Nanobody substitutions against a Paenibacillaceae DUF2489 domain-containing protein

Target, possibly one domain of the full protein: MTDMDQNNIEEAIKVLEDMITERIPIHLGCHLLSAMHHSGNELIWYDFDEYYYDLSDIPLPGEYELWNQEALKIKLKKLEENKESVLSMAKKMLDEIKGL

Starting nanobody (VHH): QVQLVESGGGLVQPGGSLRLSCAASGSIRIFRSNGWYRQAPGKQRELVAHIDFVGDTMYADSVKGRFTISRDNAKNTVYLQMNSLKPEDTAVYYCNEAYITSIADVDPDDYVQSSWGQGTQVTVSS

Predicted structure:
């Protein structure tokens, strides 16, 4: 299967918009998009695989309070350092999906 | 909802080994990550080992080189192999799964859900 089905496209748009409006942190967005990658058009999604791997060591929301707070601060600093580049890529991908 | 059941705890002498299991059942998940946490009496629960969606692992400094987390997707089970056990490893061990089942018609604040097991006691005593 080399093409994304319509359900994956609609979910991808939702995730991209949630990332761009900062409703979710970027690493959660990358994880969700990468999961869709295995069931859709790989050309659209390959750009996020690098960030998916690089950000995989950052805990999810809901795990934050369970971690040592100093260790968490280091991971969240890494998240902030990558935010601008990931959001720029997310905006570009959203434009491409909408057919611009 | 995902239900988790731990097993494999017990009493062991220092230097011994135990293997904890965390069997999952319930909802189909599009994304998950797993962790083992422990809580000694009077202390806060702390992360011991974490395995993310792609299978990359992370460990607390106090257990590196002695503990190994792994996941068997076919059995829907997460393991913690504990070697070279020390008295300070004595605690109740809990498994956790952070997961997502759906994003359609779900508020982004509610995407990530979490489930905990009931806990299994590990006691390391001479």
């Amino acid at each position: 299967m080399t093409d994304m089905d319509q359900n994956n496209i609609e979910e991808a748009i939702k995730v991209l918009e949630d990332m761009i409006t900062e409703r979710i942190p970027i690493h959660l967005g990358c994880h969700l998009l990468s999961a869709m990658h295995h069931s859709g058009n790989e050309l659209i999604w390959y750009d996020f695989d690098e960030y998916y791997y690089d950000l995989s060591d950052i805990p999810l929301p809901g795990e934050y309070e369970l971690w040592n707070q100093e260790a968490l601060k280091i991971k969240l600093k890494k998240l902030e350092e990558n935010k601008e580049s990931v959001l720029s890529m997310a905006k570009k991908m959203l434009d491409e999906i909408k057919g611009l | 909802q995902v239900q988790l059941v731990e097993s494999g705890g017990g009493l062991v002498q220092p230097g011994g080994s135990l293997r904890l299991s965390c069997a999952a059942s319930g909802s189909i998940r599009i994304f998950r990550s797993n962790g083992w946490y422990r809580q000694a009496p009077g202390k806060q629960r702390e992360l011991v080992a974490h395995i993310d969606f792609v299978g990359d692992t992370m460990y607390a400094d106090s257990v590196k080189g002695r503990f190994t987390i792994s996941r068997d997707n076919a059995k829907n089970t997460v393991y913690l192999q504990m070697n070279s056990l020390k008295p300070e490893d004595t605690a109740v061990y809990y498994c956790n799964e952070a997961y997502i089942t759906s994003i359609a018609d779900v508020d982004p604040d509610d995407y990530v859900q979490s489930s905990w097991g009931q806990g299994t006691q590990v006691t390391v005593s001479s």

The target site combined helical residues, including E11, K14, D18, L32, E63 and L66, with loop residues R23, I24, D57 to L60 and W67. All structures and binding effects came from computation, not measurement. Numbering is sequential along each chain, not an antibody scheme, and every substitution was in the binder.

1. As for V to S at position 54 (CDR2) with Y to W at position 111 (CDR3), the binder ended up with far worse predicted binding. V54 had rested on target Y52, while Y111 had hydrogen-bonded to target K14 and D18 and lain against I24 and L32. No reliable pose emerged, possibly because tryptophan lacks tyrosine's hydroxyl.

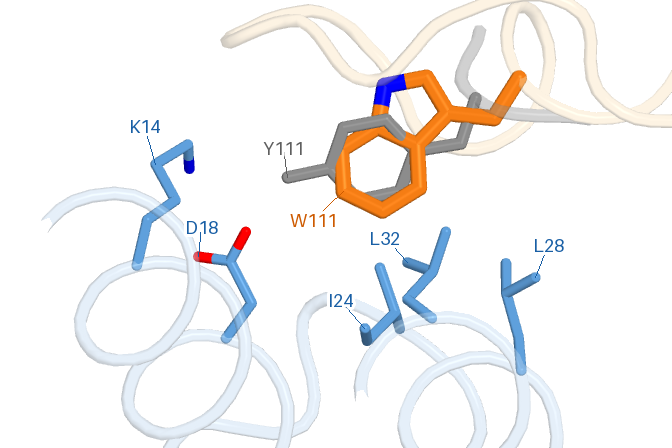
Y to W at position 111, old side chain gray and new orange, with target K14, D18, I24 and L32 in blue. Each close-up shows one of several predicted models, with close polar atoms joined by dashes; the discussion ignores those that don't recur across predictions.

2. The candidate with D to N at position 56 (CDR2) and D to I at position 107 (CDR3) seemed, as modelled, to bind less strongly than the working design. D56 had only grazed target Y53 and S56, whereas D107 had formed a salt bridge with target R23, which isoleucine cannot do. The new pose was uncertain.

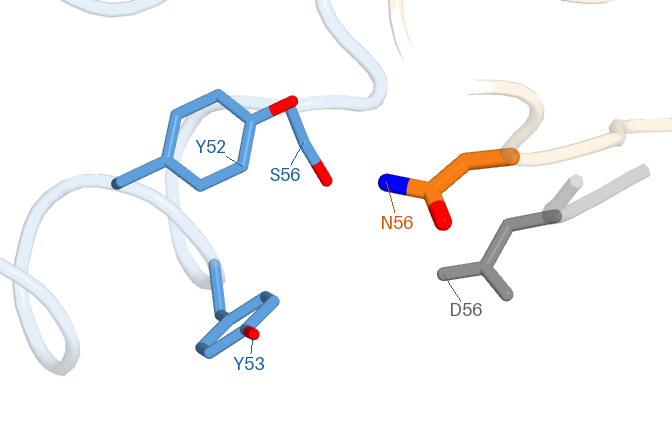
D to N at position 56, near target Y52, Y53 and S56.

3. Against the working design, I to R at position 30 and F to L at position 31 (CDR1), with D to F at position 52 (CDR2), won on predicted affinity. I30 had scarcely reached target L32, but R30 made a salt bridge with target E11. L31 kept contact with target H31 and exchanged target L60 for L32. Position 52 traded a hydrogen bond to target S56 for packing against D57, I58, P59 and W67. Charge pairing and aromatic burial plausibly helped, though neither was isolated. All three substitutions were carried forward.

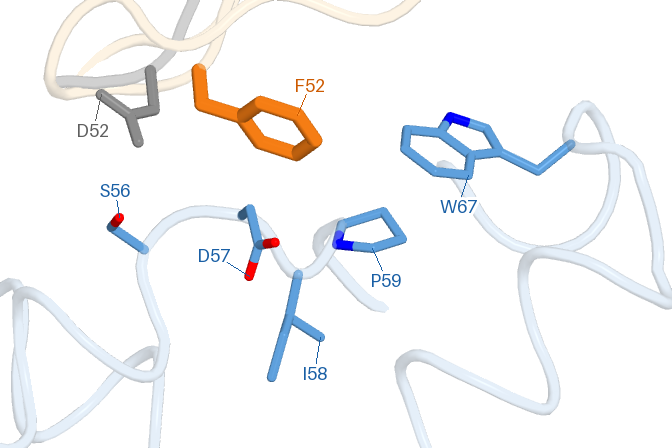
D to F at position 52, near target S56 to P59 and W67.

4. For F to Y at position 52, with P to I at position 108 and D to Q at position 109 (CDR3), the computed verdict was strongly detrimental. P108 had sat against target D18 and R23, and D109 had paired with that arginine. Losing proline's rigidity, removing the charge or adding a hydroxyl near target I58 could each have hurt, but no dependable pose was found.

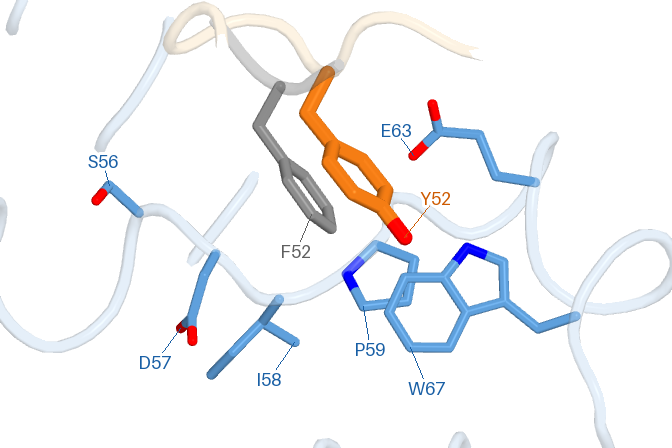
F to Y at position 52, near target D57, I58, P59 and W67.

5. Predicted affinity after F to H at position 52, V to E at position 106 and D to A at position 107 stood far below that of the working design. Histidine offered target I58 and W67 a more polar ring, and alanine could not keep the salt bridge to target R23. V106 in CDR3 had bonded to target K14 through its backbone. The complex could not be modelled confidently.

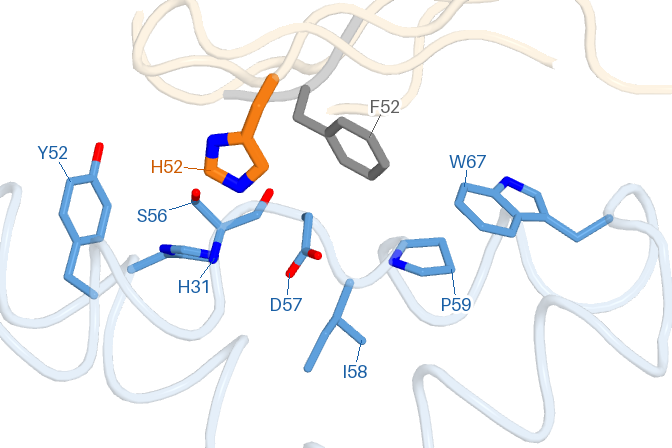
F to H at position 52, near target D57, I58, P59 and W67.

6. With A to P at position 104 (CDR3) and Y to Q at position 111, the modelled interaction lost much of its strength. The pose changed: A104 had skimmed target E11, but P104 lay on target D18 and R23. Q111 held no stable contact, suggesting that glutamine could not replace a ring that both packed and hydrogen-bonded, although proline may also have redirected the loop.

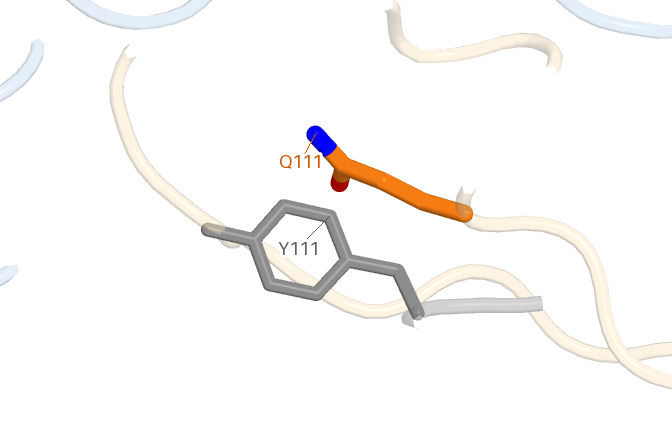
Y to Q at position 111, with the old binder laid onto the new pose.

7. As for R to K at position 30, with I to L at position 100 and I to F at position 103 (CDR3), predicted binding ended up far worse. Position 30 left target E11 for H37, and position 100 shifted from target L28 to H31 while keeping L32. I103 had nestled against target K14, V15 and L32, but F103 merely brushed K14, perhaps being too bulky.

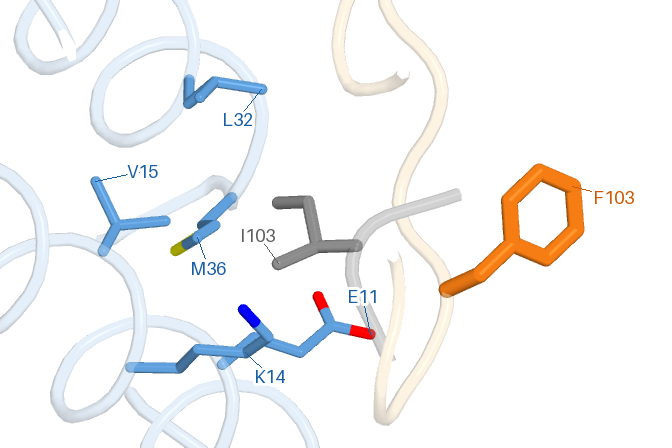
I to F at position 103, near target K14, V15 and L32.

8. With L to I at position 31, V to T at position 54 and Y to H at position 111, the candidate appeared in prediction to bind far less strongly. L31 had touched target H31 and L32, and V54 target Y52. Histidine may have been too short to reach target K14 and D18 as Y111 had, but no trustworthy pose could confirm this.

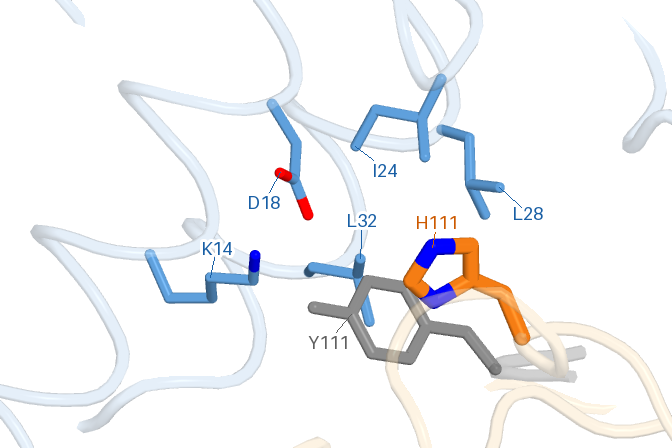
Y to H at position 111, near target K14, D18, I24 and L32.

9. Against the working design, I to L at position 100 with D to E at position 109 lost on predicted affinity. L100 again lay on target H31 and L32, and E109 dropped the salt bridge to target R23. Binder R30 lost target E11, and binder L31 lost target H31 and L32, as in candidate 7. Leucine at position 100 may therefore have displaced CDR1.

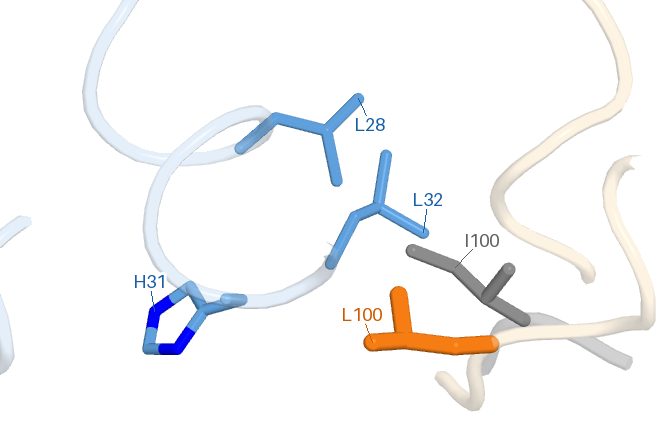
I to L at position 100, near target L28, H31 and L32.

10. The computed verdict on F to P at position 52, I to V at position 103 and A to D at position 104 was heavily detrimental. The substitutions removed the ring lying on target W67, shortened the side chain against target V15 and L32, and put an acid near target E11. Without a credible pose, lost packing and repulsion remained possibilities only.

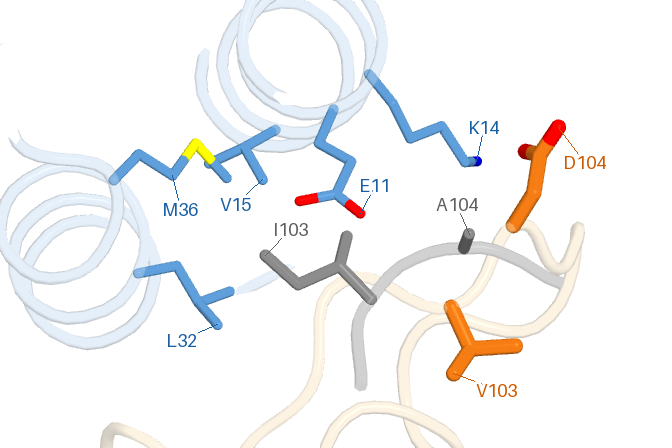
I to V at position 103 and A to D at position 104, near target E11, K14, V15 and L32.

11. After F to K at position 53 (CDR2) and P to K at position 108, expected affinity fell far below the working design's. F53 had covered target H31 and L60, and P108 target D18 and R23. Lysine probably suited neither a largely nonpolar patch nor an arginine's neighbourhood, though the pose was unresolved.

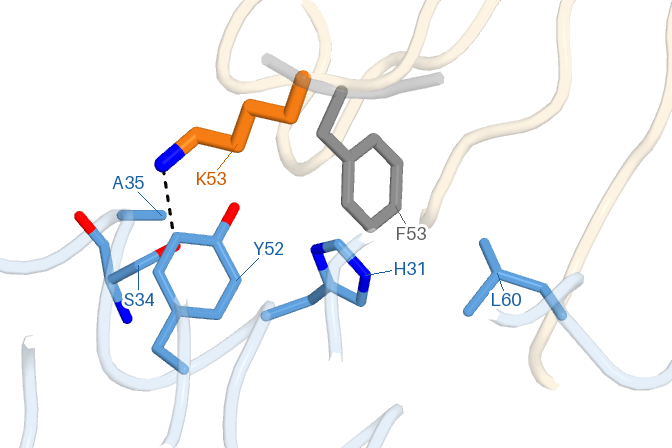
F to K at position 53, near target H31, Y52 and L60.

12. With S to A at position 33 (CDR1) and A to L at position 104, the modelled interaction gained strength over the working design. A33 gave up serine's hydrogen bond to target E63. L104 leaned on target E10 and E11, presumably along their aliphatic stems, where alanine had hardly reached. Binder I103 added packing with target E11 and a backbone hydrogen bond to K14, and binder Y111 reached target L28. These gains apparently outweighed the lost bond, and both substitutions were carried forward.

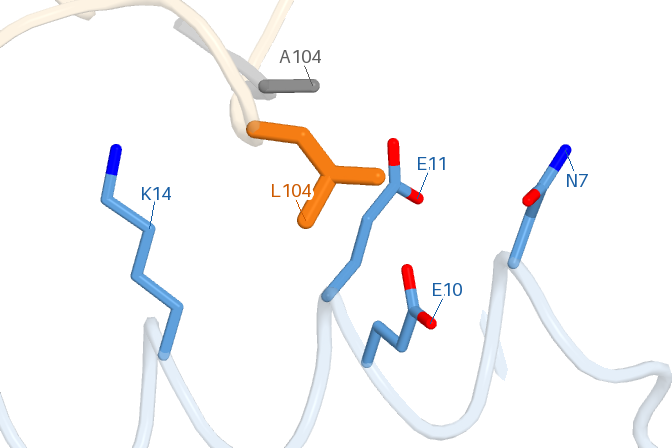
A to L at position 104, near target N7, E10, E11 and K14.

13. As for R to N at position 30, F to V at position 52 and V to Y at position 54, computed binding came out far worse. Neutral asparagine could not keep the salt bridge to target E11, valine offered target I58 and W67 less surface, and tyrosine may have crowded target Y52. The binder could not be placed reliably.

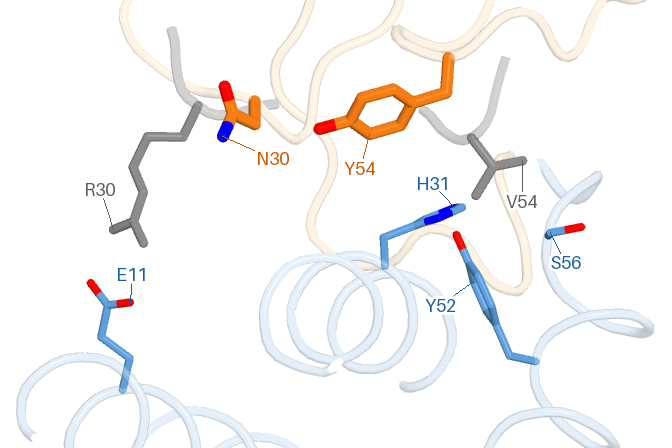
V to Y at position 54 and R to N at position 30, laid onto the earlier pose, near target E11, H31, Y52 and S56.

14. The candidate with H to N at position 50 (CDR2) and L to D at position 104 seemed, by computation, to bind much less strongly. H50 had hydrogen-bonded to target E63, and L104 had lain on target E10 and E11. Those glutamates may have repelled aspartate, consistent with candidate 10, but this pose was also doubtful.

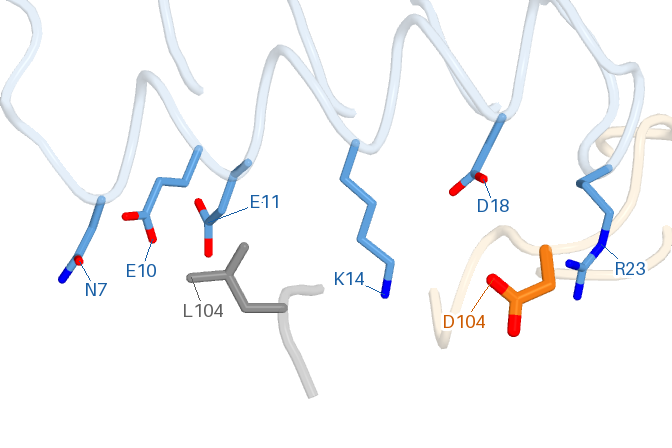
L to D at position 104, laid onto the earlier pose, near target E10, E11 and K14.

15. Against the working design, F to L at position 52, I to V at position 100 and V to F at position 112 (CDR3) lost heavily on predicted affinity. V100 still met target L32, and F112 target L28 and L60. Position 52, however, moved from target D57 and I58 to E63 and L66, keeping W67, while binder framework residues Y37 and L47 lost contacts with target L66. That rearrangement may explain the loss.

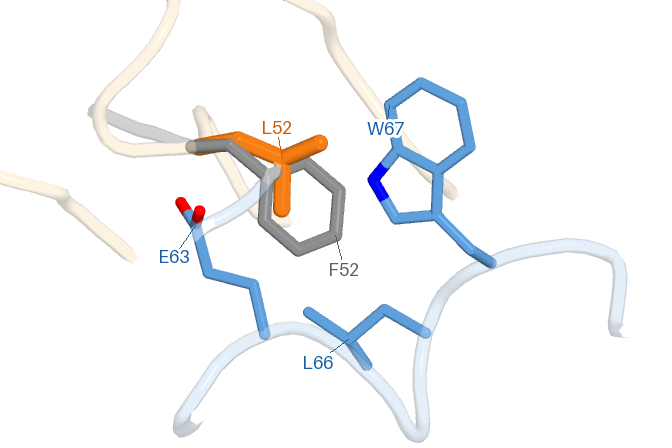
F to L at position 52, with the old binder laid onto the new pose, near target E63, L66 and W67.

16. For F to Y at position 52 with I to K at position 103, the predicted verdict was severely detrimental. Tyrosine added a hydroxyl to the ring that had met target I58 and W67, and lysine brought charge where isoleucine had covered target V15 and L32. Burying either group could have been costly, though no convincing pose resulted.

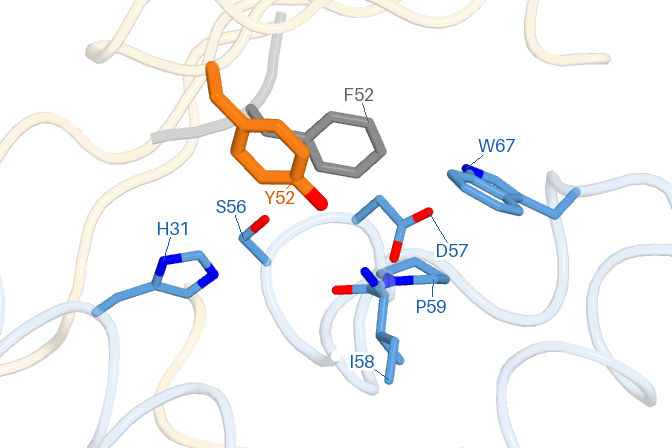
F to Y at position 52, laid onto the earlier pose, near target D57, I58 and W67.

17. Computed affinity after F to N at position 52, D to T at position 56 and L to Y at position 104 stood far below the working design's. N52 hydrogen-bonded to the backbone of target S56, probably a poor exchange for aromatic packing. T56 lacked even aspartate's glancing contact with that serine. Y104 stayed on target E10 and E11 and bonded to the latter's backbone, but binder I103 and V106 lost their backbone bonds to target K14.

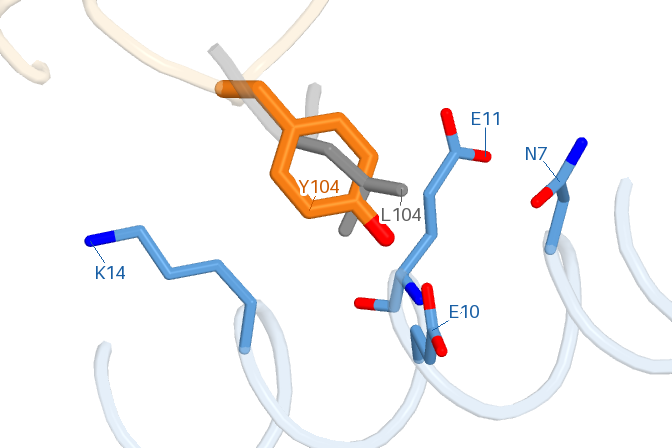
L to Y at position 104, near target N7, E10, E11 and K14.

18. With F to M at position 52 and Y to N at position 111, the predicted interaction lost a great deal of strength. One ring had lain on target D57, I58 and W67, the other on target I24, L28 and L32 while hydrogen-bonding to D18. Flexible methionine and short asparagine presumably filled those spaces poorly, but the pose remained unclear.

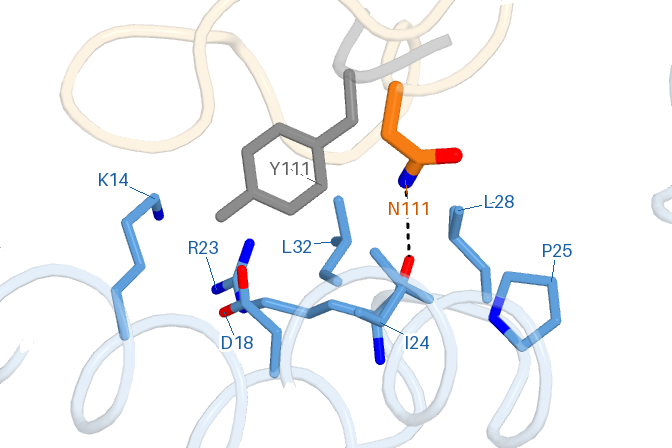
Y to N at position 111, near target D18, I24, L28 and L32.

The best design was candidate 12, predicted to bind far better than the start, with moderate confidence in its interface. It carried R30, L31, A33, F52 and L104.

Final sequence: QVQLVESGGGLVQPGGSLRLSCAASGSIRRLRANGWYRQAPGKQRELVAHIFFVGDTMYADSVKGRFTISRDNAKNTVYLQMNSLKPEDTAVYYCNEAYITSILDVDPDDYVQSSWGQGTQVTVSS

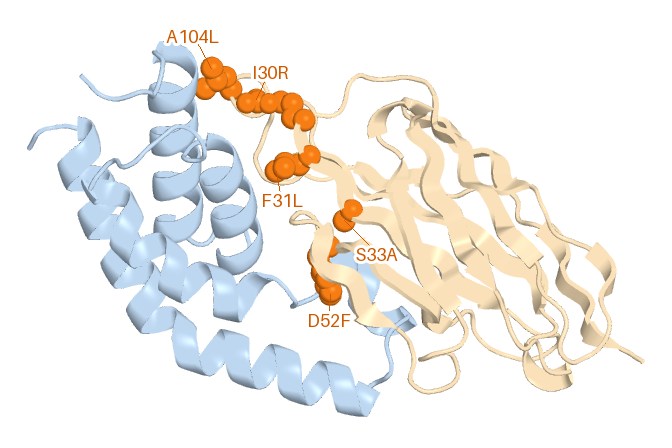
The final complex, target pale blue and binder pale orange, with side chains that differ from the start as orange spheres.

The predictions favored nonpolar packing with a few well-placed polar groups. In CDR1 and CDR2, that meant arginine at position 30 for target E11, leucine at 31 for target L32 and A35, histidine at 50 for target E63, and phenylalanines at 52 and 53 for target I58, W67 and L60. In CDR3, they favored isoleucines at 100 and 103 around target L32, leucine at 104 on target E10 and E11, proline at 108 by target R23, and tyrosine at 111 reaching target D18. Binder framework residues Y37, R45, L47 and W116 gathered around target L66.

The predictions disfavored replacing binder F52 or Y111, even conservatively, placing lysine at packing positions 53, 103 or 108, and putting an acid at 104. Because every candidate combined substitutions, these single-position preferences remained inferences.